# Substitutions in a minibinder against ribosomal protein uS7

The binder covered a mostly helical surface of a small ribosomal subunit protein uS7 domain-containing protein, where hydrophobic side chains were bordered by charged and polar ones. The 71-residue minibinder met this surface through helix 1, helix 3 and a loop.

Target sequence: MAEQKLSVGALEIFKKALENVRPLVDVRSRRVGGATYQVPMDVSHDHSMIMGMRFLVQSARKRSDHSMINKLLSELMDAYNNKGNAVKLREDRHKVAEANKAFSQFRW

Starting binder sequence: SNAKKIAKRIFKALDLILEWVEKNGGKKKKKGKFSKADLDDMLKLVEESDDELSPEDKKYIKKIIKAIFAD

In silico complex, binder last:
Amino acid sequence: MAEQKLSVGALEIFKKALENVRPLVDVRSRRVGGATYQVPMDVSHDHSMIMGMRFLVQSARKRSDHSMINKLLSELMDAYNNKGNAVKLREDRHKVAEANKAFSQFRW
Amino acid sequence: SNAKKIAKRIFKALDLILEWVEKNGGKKKKKGKFSKADLDDMLKLVEESDDELSPEDKKYIKKIIKAIFAD
């Protein structure tokens, strides 16, 4: 139950939700020899936390719940259970990075 | 309810962190950890907030920020 679990261990639930939504890899554009490539790059811990927070807020805003607080509660519990739109945003970033792994030689 | 109160504090923490990053984060590209000074800036932003936040709200929001970034 979201309300009950959040009351008992809210910070730990939030930390797990963040861990589930933070991307570990992302692509960055690089120009090499006049061409632009999407190059897979590892994401630092703190930057990945910021990205995860952005995913949570953006995903929560798009929900149809009554208030922003209810939207965030629902998205947090989904993320805690490794579900929801924020997790999907993370997985989409990882899929794009995997699709571009041939360009890893251009990392900087 | 208690869960909604906690969720409100989490949302405010997220807002403050993302606001700080938007103003300052371009300089922190692919570096590892935010520095101690960066963390102190975020905590100061919480304390200087003039929102309708109680002292207990601010204390909890600071706890959230430390739990994410402090070691």
């Amino acid at each position: 139950m979201a309300e009950q679990k959040l009351s008992v261990g809210a910070l730990e639930i939030f930390k797990k939700a963040l861990e589930n939504v933070r991307p570990l890899v992302d692509v960055r554009s690089r120009r090499v020899g006049g061409a632009t490539y999407q190059v897979p790059m590892d994401v630092s811990h703190d930057h990945s936390m910021i990205m995860g927070m952005r995913f949570l807020v953006q995903s929560a805003r798009k929900r149809s719940d009554h208030s922003m607080i209810n939207k965030l509660l629902s998205e947090l519990m989904d993320a805690y259970n490794n579900k929801g739109n924020a997790v999907k945003l993370r997985e989409d970033r990882h899929k794009v990075a995997e699709a571009n792994k041939a360009f890893s030689q251009f990392r900087w | 309810s208690n869960a909604k109160k906690i969720a409100k504090r989490i949302f405010k923490a997220l807002d403050l962190i993302l606001e700080w990053v938007e103003k300052n984060g371009g300089k922190k590209k692919k570096k590892g950890k935010f520095s101690k000074a960066d963390l102190d800036d975020m905590l100061k932003l919480v304390e200087e907030s003039d929102d309708e936040l109680s002292p207990e709200d601010k204390k909890y929001i600071k706890k959230i920020i430390k739990a994410i970034f402090a070691d």

All structures and outcomes here were predicted, with no affinity measurements behind them. A script chose the substitutions, and each mutant was built from and compared with the baseline, the best design up to that point.

## Helix 1 and its surroundings

The first mutant had phenylalanine in place of Leu14, which lay against the target's Phe14, Met53 and Val57. It underperformed in silico. The ring also reached target Leu56, but binder Ile68 and Phe69 lost Met53, suggesting that the added bulk disturbed neighbouring packing.

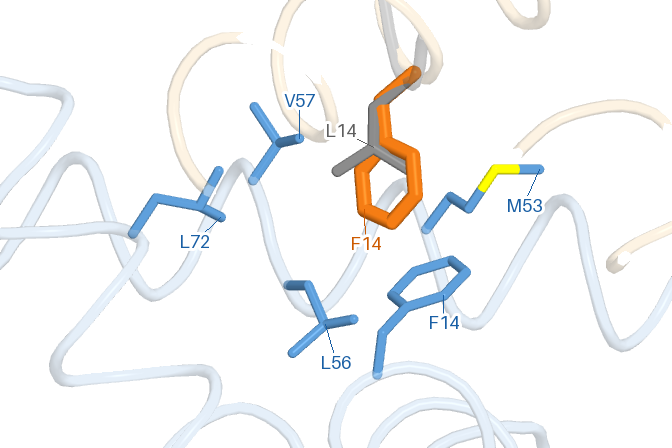
Phenylalanine (orange) in place of binder Leu14 (gray), with target Phe14, Met53, Leu56, Val57 and Leu72 (blue). Only one of the repeated predictions is pictured each time, with dashes for its possible hydrogen bonds; only those that persist from model to model count as bonds in the text.

Glutamate in place of Ser1 changed a residue that only grazed target Glu3. This mutant also underperformed. The glutamate found no lasting partner, perhaps because Glu3 repelled it.

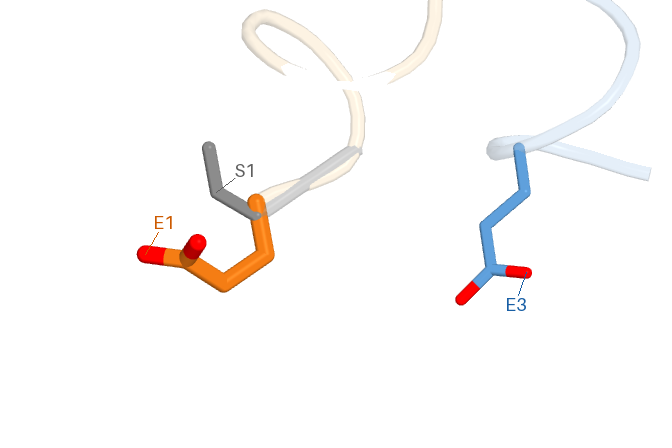
Glutamate in place of binder Ser1, with target Glu3.

Arginine in place of Leu18 altered a contact with target Met53 and Arg54. The result fell far below the baseline, and no reliable complex was predicted. Trading hydrophobic packing for a positive charge beside Arg54 was the likely cause.

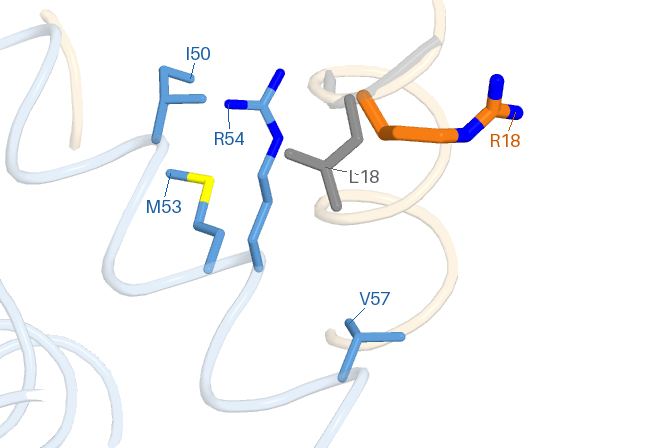
Arginine in place of binder Leu18, overlaid on the baseline pose with target Ile50, Met53, Arg54 and Val57.

Isoleucine in place of Leu14 revisited the site at target Phe14, Met53 and Val57. It outperformed the starting design in silico and became the baseline. Ile14 kept Phe14 and Met53 but left Val57, while binder Phe69 gained target Met49. A compact, branched side chain may have let the helices settle more closely.

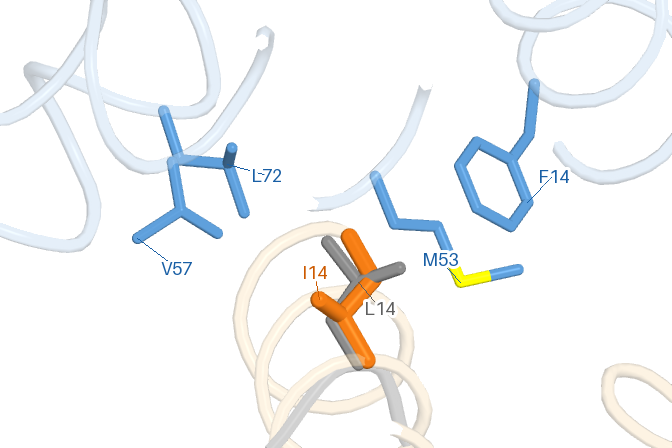
Isoleucine in place of binder Leu14, with target Phe14, Met53, Val57 and Leu72.

Aspartate was put in place of Asn2, which now just brushed target Ser7. Predicted performance was essentially unchanged, so the baseline stood. Asp2 grazed target Leu6, and new polar contacts elsewhere, including a salt bridge from binder Lys5 to target Glu3, brought no net benefit.

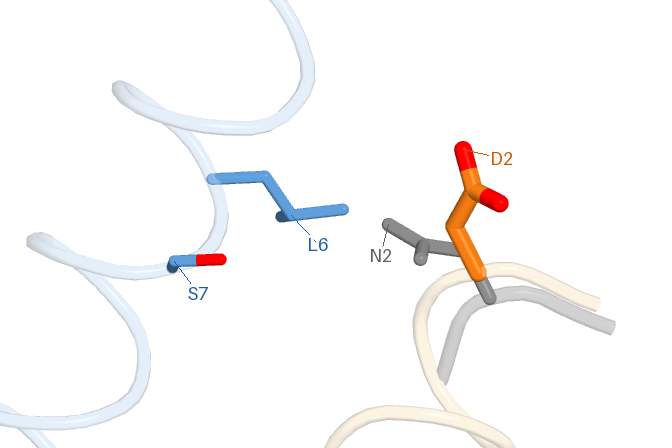
Aspartate in place of binder Asn2, with target Leu6 and Ser7.

One mutant combined tyrosine in place of Ala3, valine in place of Ile10, tryptophan in place of Leu18 and serine in place of Lys28. The first three had touched target Glu3, Phe14 and Arg54, respectively, while Lys28 had no regular partner. It underperformed severely, with no dependable pose. Crowding by the large rings was plausible, but no substitution could be singled out.

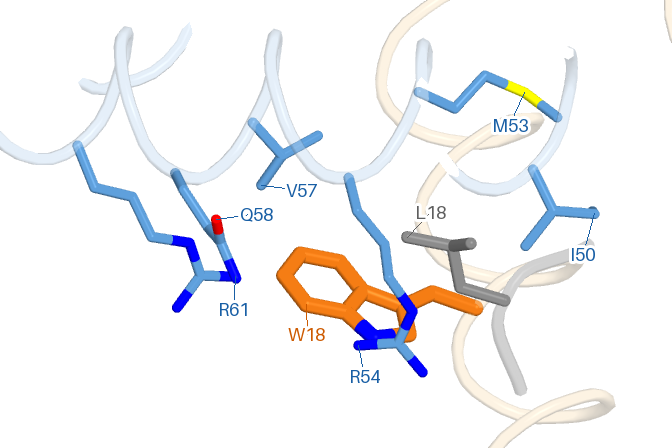
Tryptophan in place of binder Leu18, with target Ile50, Met53, Arg54, Val57, Gln58 and Arg61.

Another carried threonine in place of Ala3, valine in place of Ile6, threonine in place of Lys29 and glutamine in place of Ile68. The first three had met target Glu3, Ala10 and, faintly, Ser44, while Ile68 covered target Phe14, Leu18, Met49 and Met53. The combination underperformed. Thr3 reached target Leu73 and Val6 added target Leu6, but Gln68 lost both methionines. A polar amide on that hydrophobic patch may have contributed.

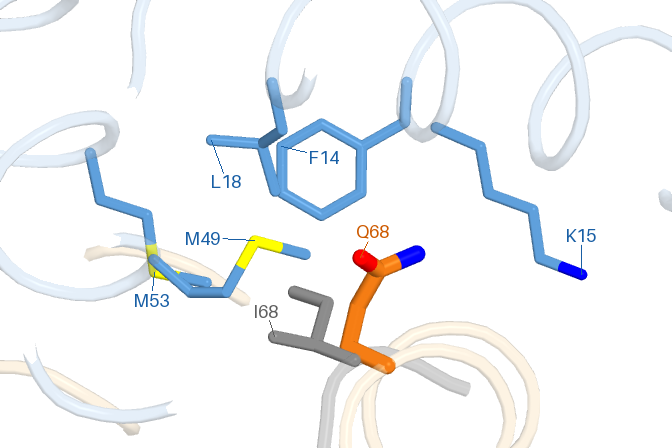
Glutamine in place of binder Ile68, with target Phe14, Lys15, Leu18, Met49 and Met53.

## Helix 3, the loop and the facing helix 1

Tryptophan in place of Phe69 enlarged a ring that rested on target Asp46, Met49, Ile50 and Met53. In silico, the mutant underperformed. The indole hydrogen-bonded to Asp46 but lost Met49, suggesting that hydrophobic fit mattered more than the added bond.

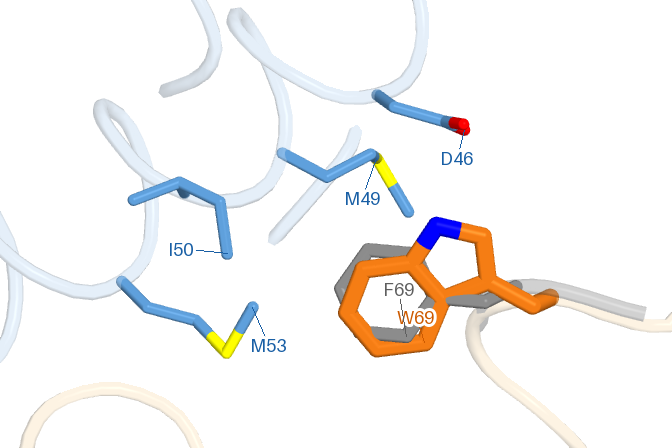
Tryptophan in place of binder Phe69, with target Asp46, Met49, Ile50 and Met53.

Tyrosine in place of Lys30 removed a positive charge near target Arg28. The mutant ran about level with the baseline and was not kept. Tyr30 lay against target Asp26, Arg28 and Val43, and the contacts did not explain why this brought no gain.

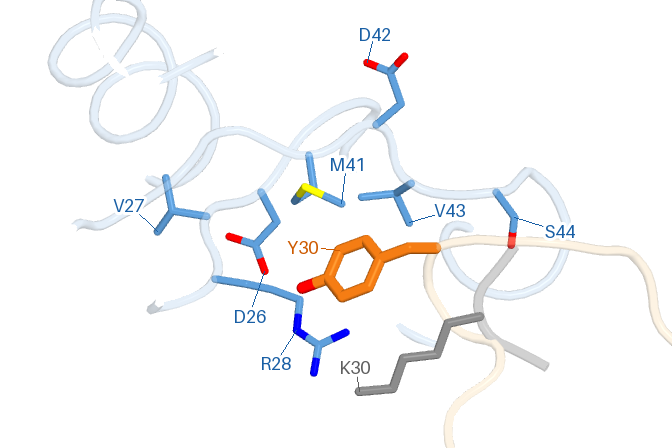
Tyrosine in place of binder Lys30, with target Asp26, Arg28, Val43 and nearby residues.

Phenylalanine in place of Ala7, leucine in place of Phe11, arginine in place of Ile14 and leucine in place of Tyr60 were tested together. On the target, Ala7 had touched Leu73; Phe11 had touched Met68, Ile69 and Leu72; Ile14 had touched Phe14 and Met53; and Tyr60 had skimmed Ala10 and Leu11. The mutant underperformed by a wide margin and could not be placed reliably. A buried charge at 14 or excess bulk at 7 could have been responsible.

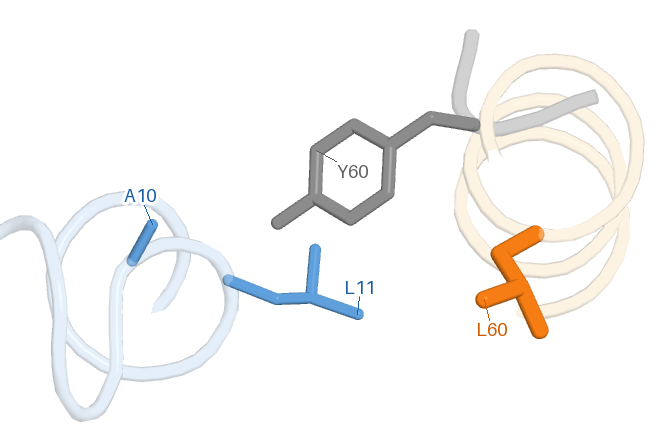
Leucine in place of binder Tyr60, overlaid on the baseline pose with target Ala10 and Leu11.

Tryptophan in place of Ile6 changed a contact with target Ala10. It roughly matched the baseline, which was retained. Trp6 added target Ser7, while binder Lys63 and Phe69 lost target Leu11 and Met49, so gains and losses may have cancelled.

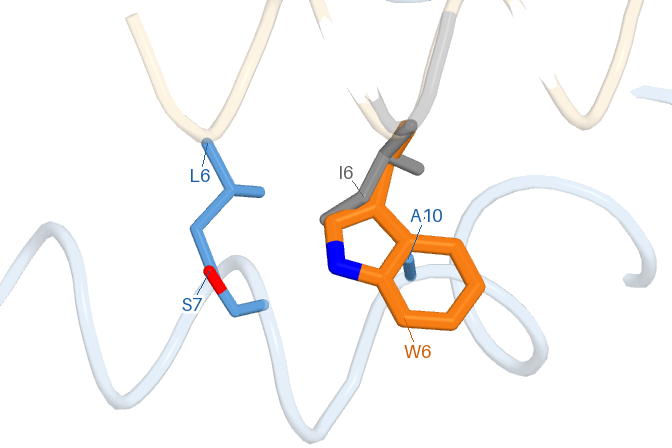
Tryptophan in place of binder Ile6, with target Leu6, Ser7 and Ala10.

Asparagine was put in place of Phe34, which lay on target Asp46 and Ile50 and hydrogen-bonded to Asp46 through its backbone. The mutant underperformed drastically, leaving the binding mode uncertain. The ring had probably anchored the loop in a way a small polar side chain could not.

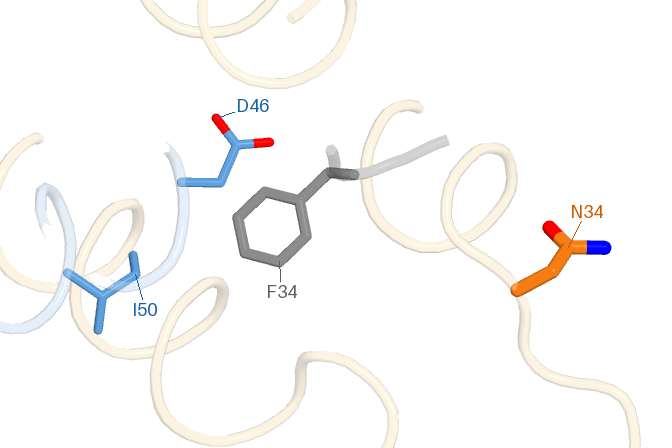
Asparagine in place of binder Phe34, overlaid on the baseline pose with target Asp46 and Ile50.

## The start of helix 1 and the end of helix 3

Asparagine in place of Ala3, a neighbour of target Glu3, made no appreciable difference in silico and was not retained. Asn3 only brushed target Leu73, consistent with a peripheral position.

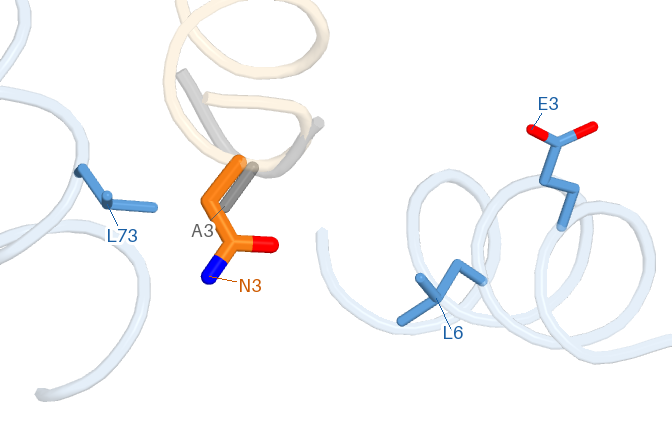
Asparagine in place of binder Ala3, with target Glu3, Leu6 and Leu73.

Aspartate in place of Ala7 altered the contact with target Leu73. This mutant greatly underperformed. The binder shifted, Asp7 merely grazed target Ser7 and Ala10, and binder Ile6, Phe11 and Leu18 each lost packing. The site apparently could not accommodate a larger, charged group.

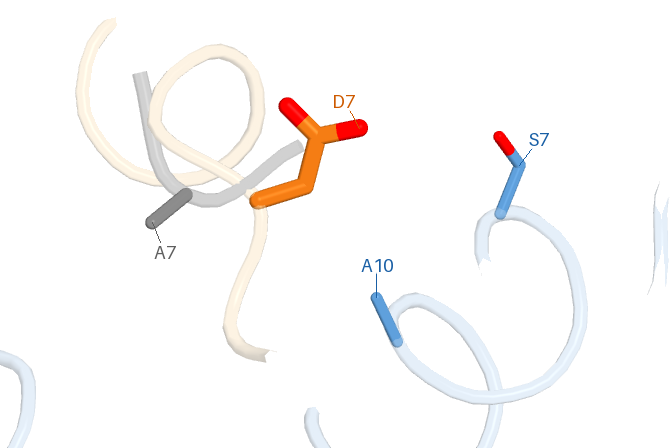
Aspartate in place of binder Ala7, with the old binder overlaid on the new pose beside target Ser7 and Ala10.

Tyrosine in place of Phe69 added a hydroxyl to the ring on target Asp46, Met49, Ile50 and Met53. It underperformed heavily, with no trustworthy pose. As with tryptophan, extra size and polarity seemed unwelcome, although the contacts did not explain why tyrosine cost more.

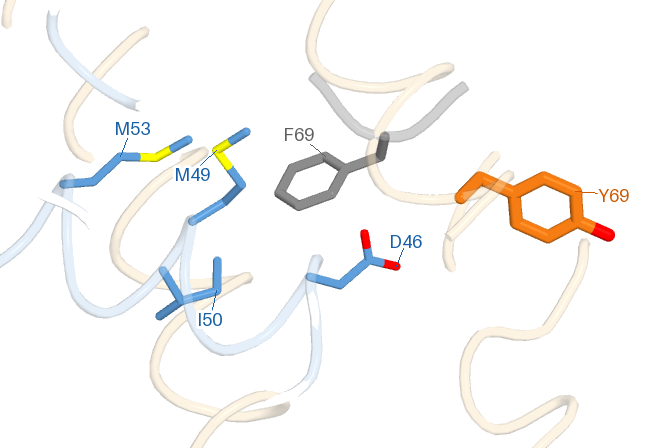
Tyrosine in place of binder Phe69, overlaid on the baseline pose with target Asp46, Met49, Ile50 and Met53.

## The length of helix 1 and the adjoining loop

The next mutant had leucine in place of each of Asn2, Phe11 and Lys66, and aspartate in place of Glu22. Asn2 had grazed target Ser7, Phe11 had touched target Met68, Ile69 and Leu72, and the other two had no persistent partners. It outperformed the baseline in silico, and all four substitutions were carried forward. Leu2 packed against target Glu3 and Leu6, Leu11 kept Met68 and Leu72, Asp22 formed a salt bridge with target Arg54, and Leu66 stayed off the target. Better attachment at both ends of helix 1 may have helped, though no substitution was isolated.

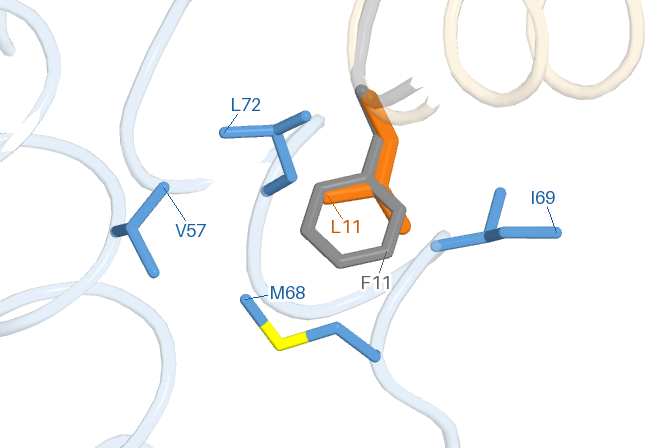
Leucine in place of binder Phe11, with target Val57, Met68, Ile69 and Leu72.

Arginine was put in place of Lys29, which now had no stable target contact. The mutant performed much like the baseline and was set aside. Arg29 reached target His47 as binder Lys30 let it go, apparently an even exchange.

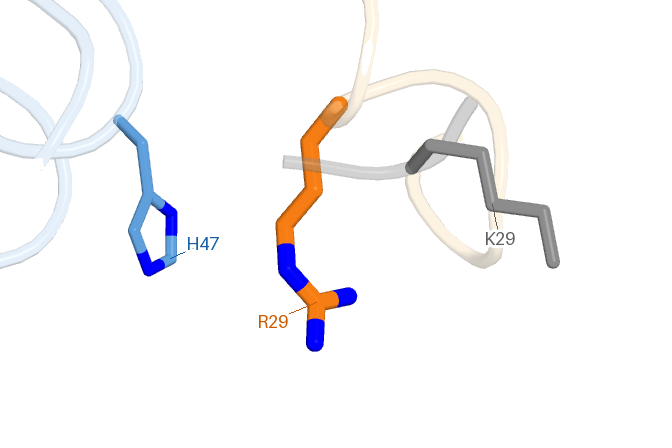
Arginine in place of binder Lys29, with target His47.

Lysine in place of Ala7 came with arginine in place of Lys31, leucine in place of Gly32 and tyrosine in place of Lys33. Ala7 had rested on target Leu73, Lys31 and Gly32 had skimmed target Ser44, and Gly32 and Lys33 had met target Asp46. The mutant fell far short of the baseline and yielded no credible complex. Lys7 was a suspect, given the aspartate result, but the loop changes could also have mattered.

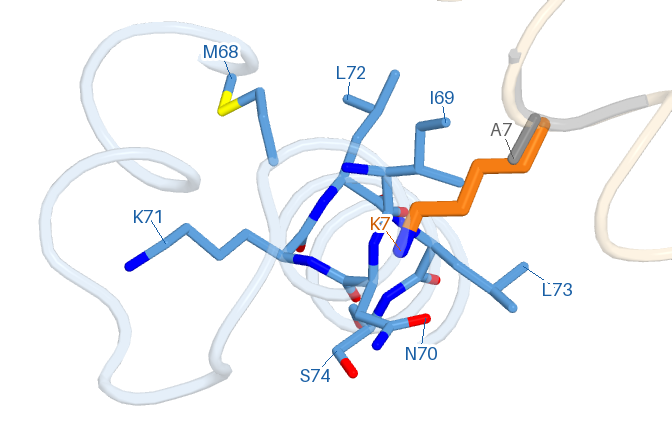
Lysine in place of binder Ala7, overlaid on the baseline pose with target Met68 through Ser74.

A further mutant joined alanine in place of Lys8, glycine in place of Leu11, alanine in place of Gly32 and asparagine in place of Tyr60. On the target, Lys8 had touched Ile69, and Leu11 had touched Met68 and Leu72. Gly32 had grazed target Ser44 and Asp46, and Tyr60 had hydrogen-bonded to the backbone of target Ser7 and Leu11. The mutant underperformed in silico. Both alanines kept their positions' contacts, but Gly11 only brushed Leu72 and Asn60 disengaged. Lost packing, lost hydrogen bonds and glycine's poor helix propensity could all have contributed.

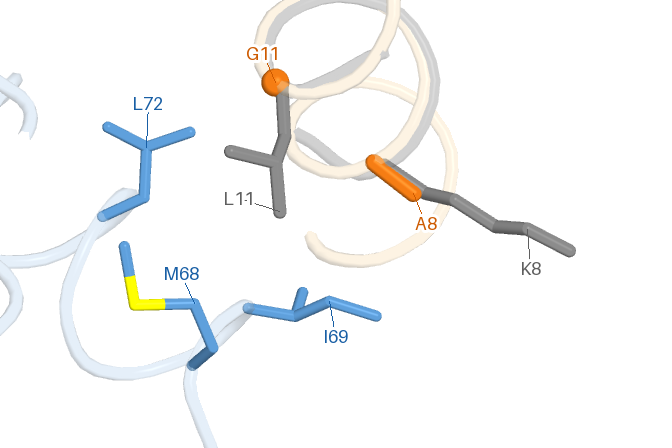
Glycine in place of binder Leu11 and alanine in place of binder Lys8, with target Met68, Ile69 and Leu72.

## The interface as a whole

The best design carried Leu2, Leu11, Ile14, Asp22 and Leu66. It far outperformed the starting binder in silico, and its interface was predicted with confidence.

Final binder sequence: SLAKKIAKRILKAIDLILEWVDKNGGKKKKKGKFSKADLDDMLKLVEESDDELSPEDKKYIKKIILAIFAD

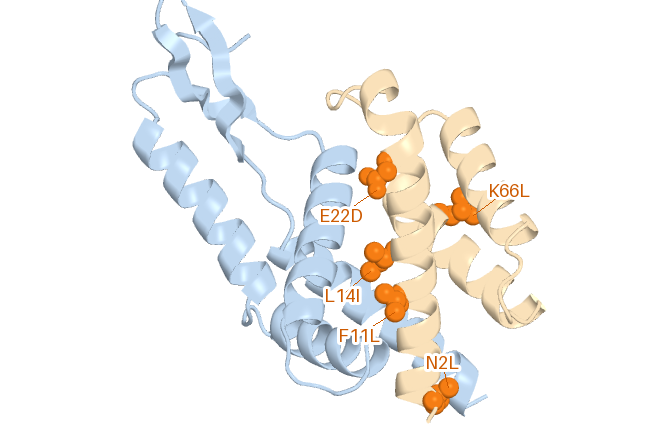
The final complex, with the target pale blue, the binder pale orange and side chains that differ from the start as orange spheres.

The predictions favored closely fitting nonpolar side chains at the centre: binder Ala7 against target Leu73, isoleucine at 14 against target Phe14 and Met53, and leucine at 18 beside target Arg54. They also favored plain phenylalanine at binder positions 34 and 69, over target Asp46 and Ile50. Evidence from combined substitutions was less certain, but supported hydrophobic residues at binder positions 11 and 68, leucine at 2, tyrosine at 60 and an aspartate at 22 to pair with target Arg54. Binder positions 3, 6, 29 and 30 each tolerated a single substitution without benefit. The predictions argued against charge at binder positions 7 and 18 and probably 14, glutamate at 1, a bulky ring at 14, a small polar residue at 34, and larger or more polar rings at 69.